# Side-chain replacements in a minibinder against a Parcubacteria nucleotidyltransferase domain

A binder at this site must cover exposed hydrophobic side chains while accommodating basic residues on one side and a cluster of acidic residues on the other. The target is a polymerase beta nucleotidyltransferase domain-containing protein from the Parcubacteria group, and the binder is a helical miniprotein of 91 residues. All structures and changes in binding described here are computed, and none is measured.

Target sequence: MKRQGAKKIIVTDTLKQDVKQALEPYQVQFAYVFGSAITGRMHDESDIDIAVFFSAYTLPRQRFKEHLSLHGALATAFKVPEESLDITILNNANILLKFVAISEGVVLYEKDHAKRVDFEMAVIRQRDDEQSYRLLSRQVFLQRLAKQSS

Starting binder sequence: MSEEMRELVKEFYEGFAEYLAANGYEVKELSLAEIKYAVIAFYNEVKREIPKGDPKYRSMVRLLKEIRDELWKVLKEAKLNGLDPEEVINR

The predicted pose of the binder on its target:
């Protein structure tokens, strides 16, 4: 349970070691923590944003299952409730989210430094070309959520 | 569960099922732990679509958390009892 007020996650060597142990069994090439946890804008309802990048050789179906399995391992490493983690798979994230992760993020884990640098360079080059897609049913659901929230 | 919450949970479940199908899975193929994490993952995808500058952002996220938790309860009960999730929602 997070304390009320602004909080910040400090990425210590101990945390990095725990994350390494959690991620090493999976096809993760690198990972960041980003968002309010790093910028110091956390509050009781804030999530810890984690971004992971899988090897390009990992099949999407395998990547999804590994995402689900590593969720628990990362919650253990961070010593937080599982519901407080927001894990993004960078491989299929939109360009805006990728850019936020690399520009605000702190590196948690990297198996291959050169691949991480290559990823960051590609994101910077692609930043201006942004496309997003939303299903019509999702937009209707969000409108209903807004009406019923109070 | 109120009728309004039931309708929201039903809509959220339909989106969740589509999310799983897009990733190559049906709910029945997942273990109980995997279902829990998939619900959290889907919740986070939906939450990211709420504009952070919206004056209702925090109340919308709070309601979405309630919907997530209710769907999890539905899916857990359905898995443990071999039931269709929609049957559990409609009770």
């Amino acid at each position: 349970m997070k304390r009320q007020g602004a909080k910040k996650i400090i990425v210590t060597d101990t945390l990095k070691q725990d994350v390494k142990q959690a991620l090493e069994p999976y096809q993760v090439q690198f990972a960041y923590v980003f968002g309010s946890a790093i910028t110091g804008r956390m509050h009781d309802e804030s999530d810890i944003d984690i971004a992971v990048f899988f090897s390009a050789y990992t099949l999407p179906r395998q990547r999804f299952k590994e995402h689900l399995s590593l969720h628990g391992a990362l919650a253990t490493a961070f010593k937080v409730p599982e519901e407080s983690l927001d894990i993004t798979i960078l491989n299929n994230a939109n360009i805006l989210l990728k850019f936020v992760a690399i520009s605000e993020g702190v590196v948690l884990y990297e198996k291959d430094h050169a691949k991480r640098v290559d990823f960051e360079m590609a994101v910077i080059r692609q930043r201006d070309d942004e496309q997003s897609y939303r299903l019509l049913s999702r937009q209707v659901f969000l409108q209903r959520l807004a009406k019923q929230s109070s | 569960m109120s009728e309004e919450m039931r309708e929201l949970v039903k809509e959220f479940y339909e989106g969740f099922a589509e999310y799983l199908a897009a990733n190559g899975y049906e709910v029945k193929e997942l273990s109980l732990a995997e279902i829990k994490y998939a619900v959290i993952a889907f919740y986070n995808e939906v939450k990211r679509e709420i504009p952070k500058g919206d004056p209702k952002y925090r109340s919308m996220v709070r309601l979405l958390k309630e919907i997530r938790d209710e769907l999890w309860k539905v899916l857990k009960e359905a898995k443990l009892n071999g039931l269709d999730p929609e049957e559990v929602i409609n009770r």

In the starting model, the binder's first helix and the following loop meet target Arg61, Phe64 and Lys65. Its second helix runs past target Leu68 and His71 to the acidic Glu82, Glu83, Asp86 and Asp47. The first and third helices also touch the target's C-terminal segment. Each design is built from and compared with the reference, the best sequence up to that point.

## E34S/L64M

E34S/L64M is predicted to bind far worse than the starting sequence. In the reference, binder Glu34 forms a salt bridge with target Lys65 and touches Leu68, while binder Leu64 rests against target Phe141 and Leu145. Serine is shorter and uncharged, and methionine is more flexible than leucine. The variant cannot be placed reliably on the target, and neither replacement can be singled out.

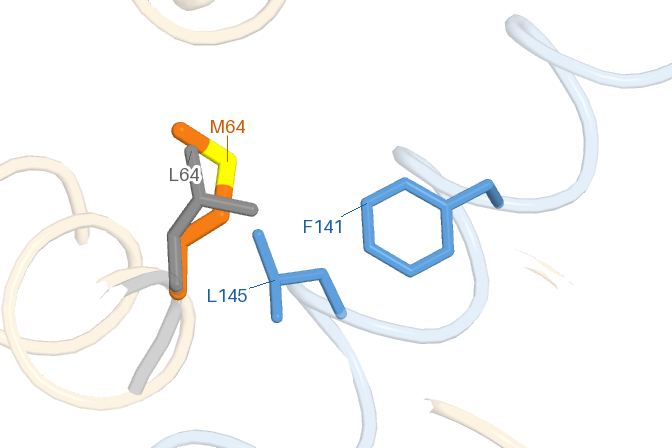
Binder L64M near target Phe141 and Leu145, with the old side chain gray, the new one orange and target residues blue. Only one of the repeated predictions is pictured each time, with dashes for its possible hydrogen bonds; the discussion ignores those that don't recur across predictions.

## L8V/Y25D

L8V/Y25D comes out far behind in the prediction. Binder Tyr25 lies against target Arg61, Phe64 and Lys65 and hydrogen-bonds to the Arg61 backbone. Aspartate trades these contacts for salt bridges to the two basic residues, while binder Glu29 loses its own bridge to Arg61. Binder position 8 switches from target Gln148 to Arg144. Charge pairing may be a poor substitute for the ring, although L8V could also contribute.

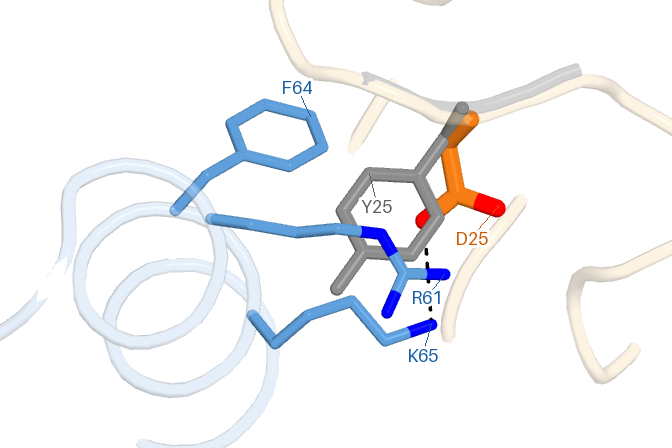
Binder Y25D with target Arg61, Phe64 and Lys65.

## N23E

N23E is predicted to impair binding. Both asparagine and glutamate touch target Phe64, and elsewhere binder Arg48 loses a hydrogen bond to target Thr88. An unpaired carboxylate beside an aromatic ring may be costly to desolvate, but the contacts do not establish the cause.

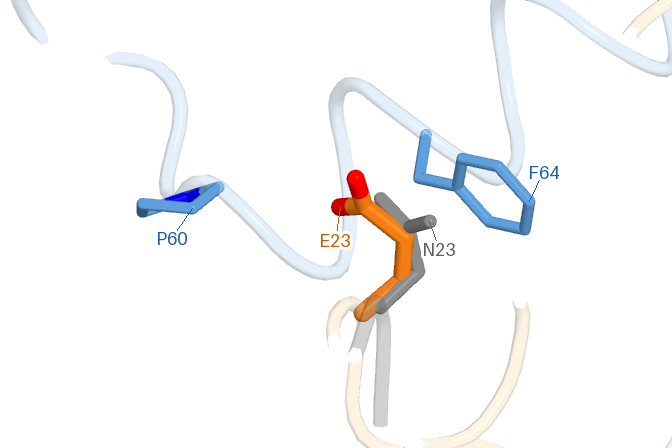
Binder N23E with target Pro60 and Phe64.

## E18R/Y25F

E18R/Y25F comes out ahead in the prediction and becomes the reference. Binder Glu18 only grazes target Leu135 and Ser137, whereas arginine hydrogen-bonds to Ser137. Binder Phe25 gives up the tyrosine's hydrogen bond but still covers target Arg61, Phe64 and Lys65. The hydroxyl therefore seems dispensable, though the gain could come from either replacement.

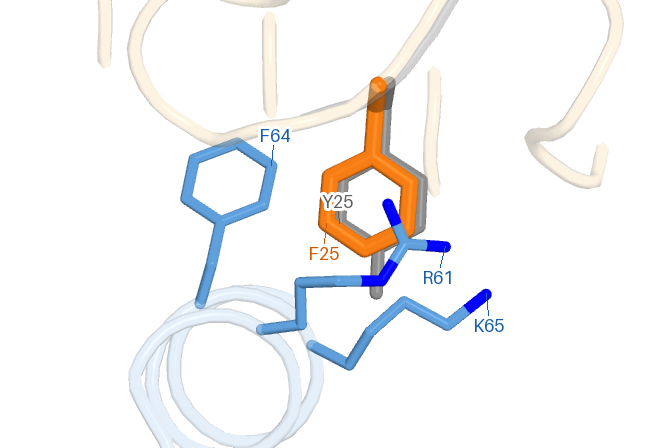
Binder Y25F with target Arg61, Phe64 and Lys65.

## L20Y

With L20Y, the binder is predicted to bind far worse. Its Leu20 sits against target Phe64, and the tyrosine variant yields no dependable model of the complex. A larger ring with a polar tip may not fit the space that leucine fills.

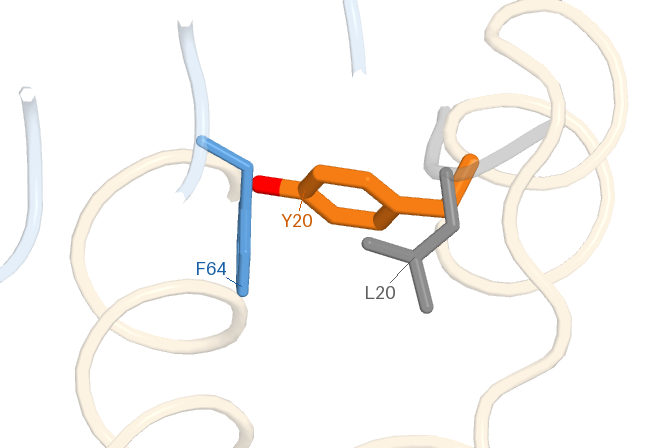
Binder L20Y with target Phe64.

## E34M

E34M is predicted to improve binding and is carried forward. Methionine keeps the glutamate's contacts with target Lys65 and Leu68 but forfeits the salt bridge. Binder Lys36 gains a bridge to target Glu83, and binder Tyr37 loses its hydrogen bond to Glu82. A long nonpolar chain plausibly suits Leu68 and the aliphatic part of Lys65, so the charge appears optional here.

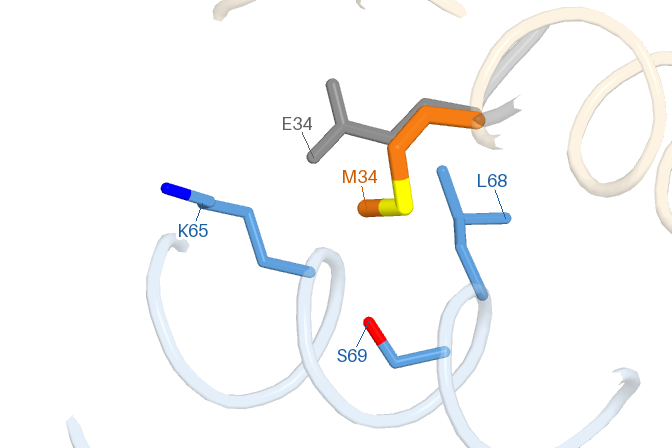
Binder E34M with target Lys65, Leu68 and Ser69.

## Y37R

Y37R comes out ahead in the prediction and becomes the reference. Binder Tyr37 touches target Leu68, Ser69, His71, Gly72 and Glu82. Arginine retains Leu68, His71 and Glu82 and forms a salt bridge with the last, which probably suits a position between nonpolar and acidic surfaces. Binder Glu7 gains a bridge to target Arg144, binder Met34 shifts from Lys65 to Ser69, and binder Phe25 also leaves Lys65.

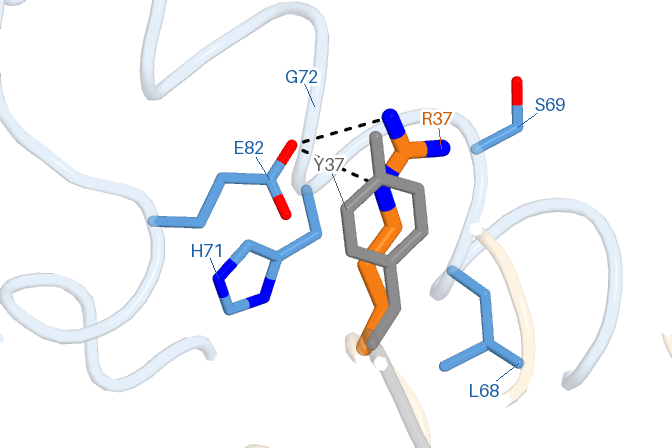
Binder Y37R with target Leu68, Ser69, His71, Gly72 and Glu82, the old binder superimposed on the new pose.

## N44Y

N44Y leaves predicted binding essentially unchanged and is not retained. Binder Asn44 hydrogen-bonds to the backbone of target Leu85 and touches Asp86. Tyrosine spreads over Asp47, Leu85 and Asp86 and hydrogen-bonds to Asp47 and the Glu83 backbone. Binder Phe25 regains target Lys65 and binder Arg37 bonds to the Leu68 backbone, but binder Arg62 loses its salt bridge to target Glu45. The gains and losses may cancel.

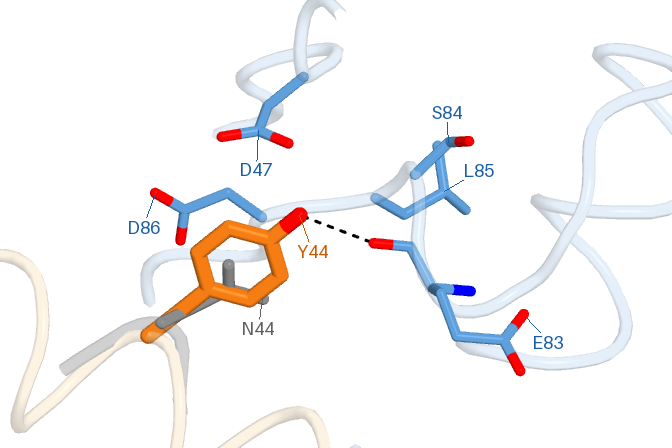
Binder N44Y with target Asp47 and Glu83 through Asp86.

## F25E/N44R/M60I

F25E/N44R/M60I is predicted to bind far worse. Binder Arg44 gains a salt bridge to target Asp47, but Ile60 loses the methionine's contacts with target Leu145 and Ala146. Binder Glu25 touches target Phe64 and Lys65, yet leaves Arg61, as do binder Gly24 and Glu29. The cause is not isolated, but this loosening around Arg61 recalls L8V/Y25D and suggests that an acid serves poorly at position 25.

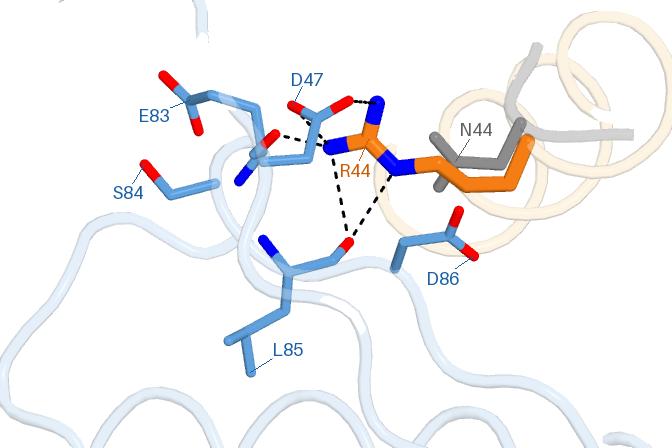
Binder N44R with target Asp47 and Glu83 through Asp86.

## N23E/N44Y

N23E/N44Y comes out behind in the prediction. Binder Glu23 still touches target Phe64, and Tyr44 makes the same contacts as before. The binder shifts, and its Glu7, Leu8 and Glu11 lose contacts with the target's C-terminal segment. Since N44Y alone is neutral and N23E alone is unfavorable, the glutamate is the likelier cause.

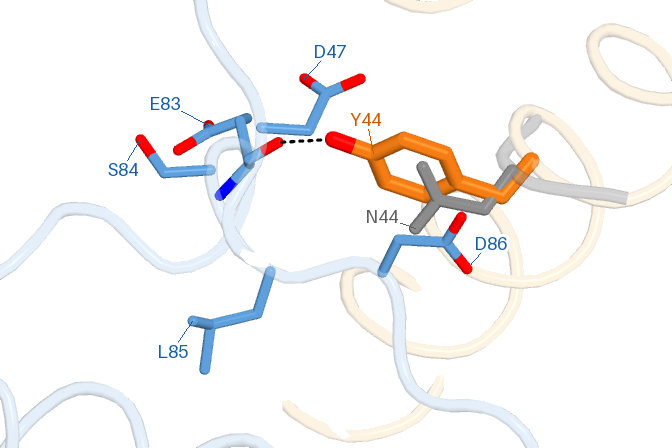
Binder N44Y, in the N23E/N44Y design, with target Asp47 and Glu83 through Asp86.

## M34E/N44Y/M60F

M34E/N44Y/M60F is predicted to bind better, and all three replacements enter the reference. Binder Glu34 restores the salt bridge to target Lys65, Tyr44 again reaches target Asp47 and the Glu83 backbone, and Phe60 makes no persistent target contact where methionine touches Leu145 and Ala146. The binder shifts, with the same first-helix losses as in N23E/N44Y. The contacts do not explain the gain: N44Y alone is neutral, methionine is favored over glutamate at position 34 in the earlier background, and M60F is untested alone.

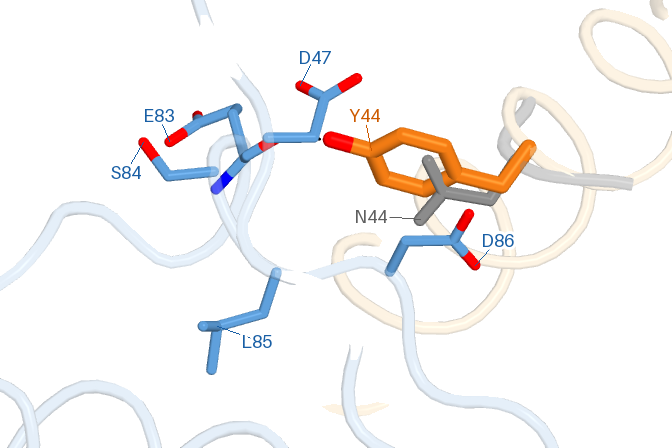
Binder N44Y, in the M34E/N44Y/M60F design, with target Asp47 and Glu83 through Asp86.

## I40E

I40E is predicted to impair binding severely. Binder Ile40 nestles against target His71, Glu82 and Glu83, and with glutamate the complex can no longer be modelled reliably. The replacement probably both removes nonpolar packing and introduces repulsion from the two target carboxylates.

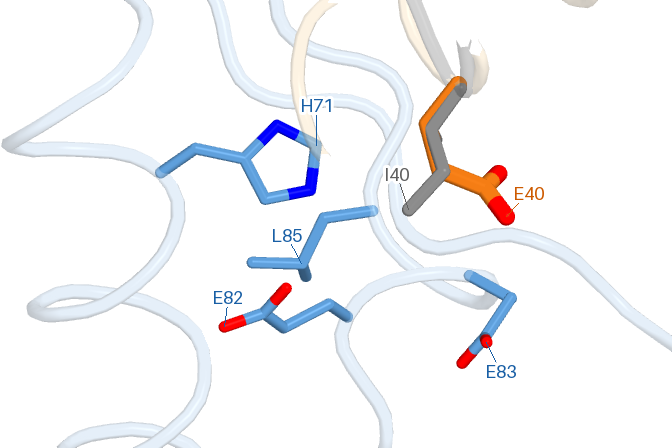
Binder I40E with target His71, Glu82, Glu83 and Leu85, the variant superimposed on the earlier design's pose.

## N23S/R37K

The N23S/R37K design is predicted to bind worse. Binder Ser23 remains beside target Phe64. Binder Lys37 keeps the salt bridge to target Glu82 and the contacts with Leu68 and His71, but lacks arginine's hydrogen bond to the Leu68 backbone. The guanidinium group may matter beyond its charge, although the smaller side chain at position 23 could also be responsible.

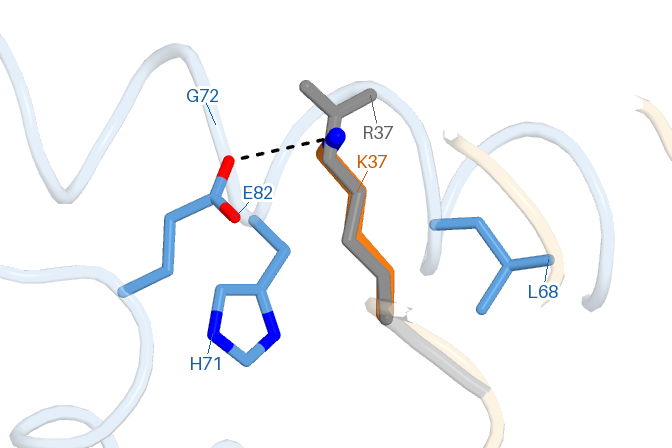
Binder R37K with target Leu68, His71, Gly72 and Glu82, the old binder superimposed on the new pose.

## A38L

A38L comes out far behind in the prediction. Binder Ala38 touches target Leu68, and leucine additionally reaches Phe64. However, binder Leu20 loses Phe64 and binder Ile40 loses target His71. The extra bulk appears to wedge neighboring contacts apart.

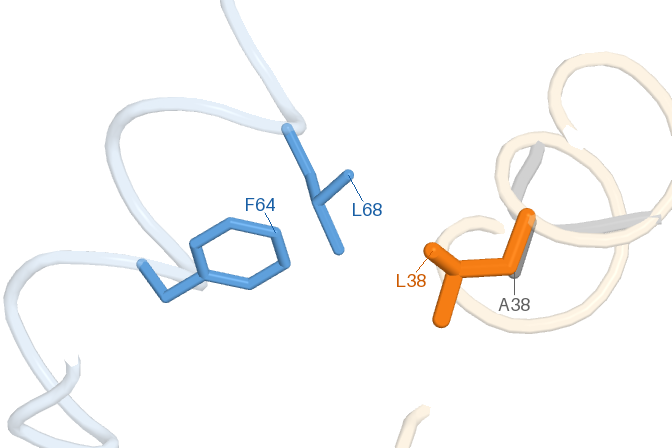
Binder A38L with target Phe64 and Leu68, the old binder superimposed on the new pose.

## Y44F

Y44F makes no appreciable difference to predicted binding, so the reference keeps tyrosine. Phenylalanine preserves the contacts with target Asp47, Leu85 and Asp86 but loses the hydrogen bonds to Asp47 and the Glu83 backbone. Those bonds seem to add little, perhaps because they only replace bonds to water.

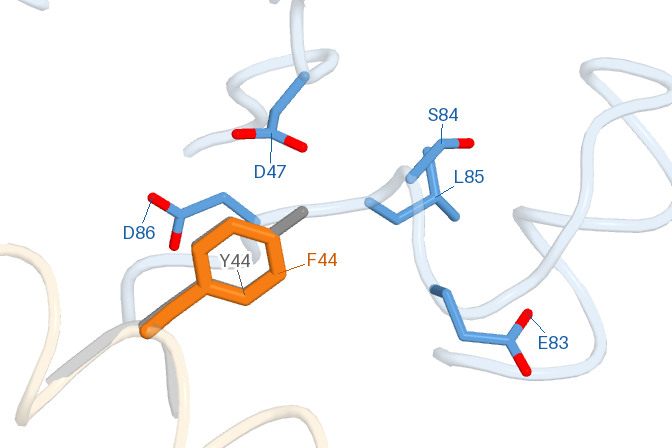
Binder Y44F with target Asp47 and Glu83 through Asp86.

## E34D/A41S/R48Q

E34D/A41S/R48Q is predicted to bind worse. Binder Asp34 keeps the salt bridge to target Lys65 and the contact with Leu68, while Ser41, like alanine, only brushes target His67. Binder Gln48 loses arginine's salt bridge to target Asp86, and binder Arg37 loses its bond to the Leu68 backbone. The missing bridge is a plausible cause, but the replacements are not separated.

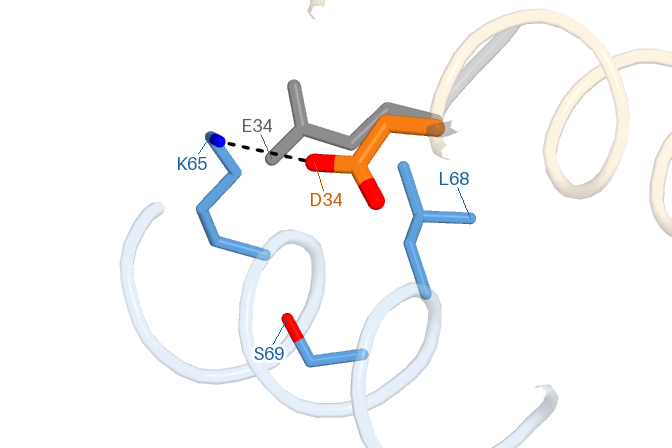
Binder E34D with target Lys65, Leu68 and Ser69.

## What the predictions favor

The best design carries E18R/Y25F/Y37R/N44Y/M60F, with position 34 back at glutamate. It is predicted to bind far better than the starting sequence, and its interface is modelled with confidence.

Final binder sequence: MSEEMRELVKEFYEGFARYLAANGFEVKELSLAEIKRAVIAFYYEVKREIPKGDPKYRSFVRLLKEIRDELWKVLKEAKLNGLDPEEVINR

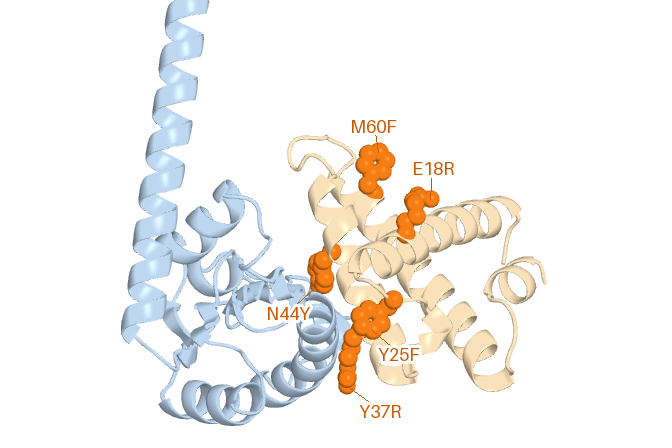
The final complex, with the target pale blue, the binder pale orange and side chains that differ from the start as orange spheres.

The modelled interface is carried mainly by binder positions 19 to 48, without persistent contacts to the target's C-terminal segment. Around target Phe64 and Leu68, the predictions favor a close fit: leucine at binder position 20, neutral asparagine at 23, an aromatic ring at 25 and a small alanine at 38. Position 34 accepts methionine or glutamate beside target Lys65, and binder Glu29 pairs with target Arg61.

Toward the acidic cluster, the predictions favor arginine at binder position 37 and nonpolar isoleucine at 40. Binder Lys36, Lys47 and Arg48 supply further salt bridges, though none is tested alone. Position 44 tolerates asparagine, tyrosine or phenylalanine. The changes to avoid are added bulk at 20 or 38 and acids at 23, 40 and probably 25. A new contact is not in itself a predicted gain, particularly when it displaces existing ones.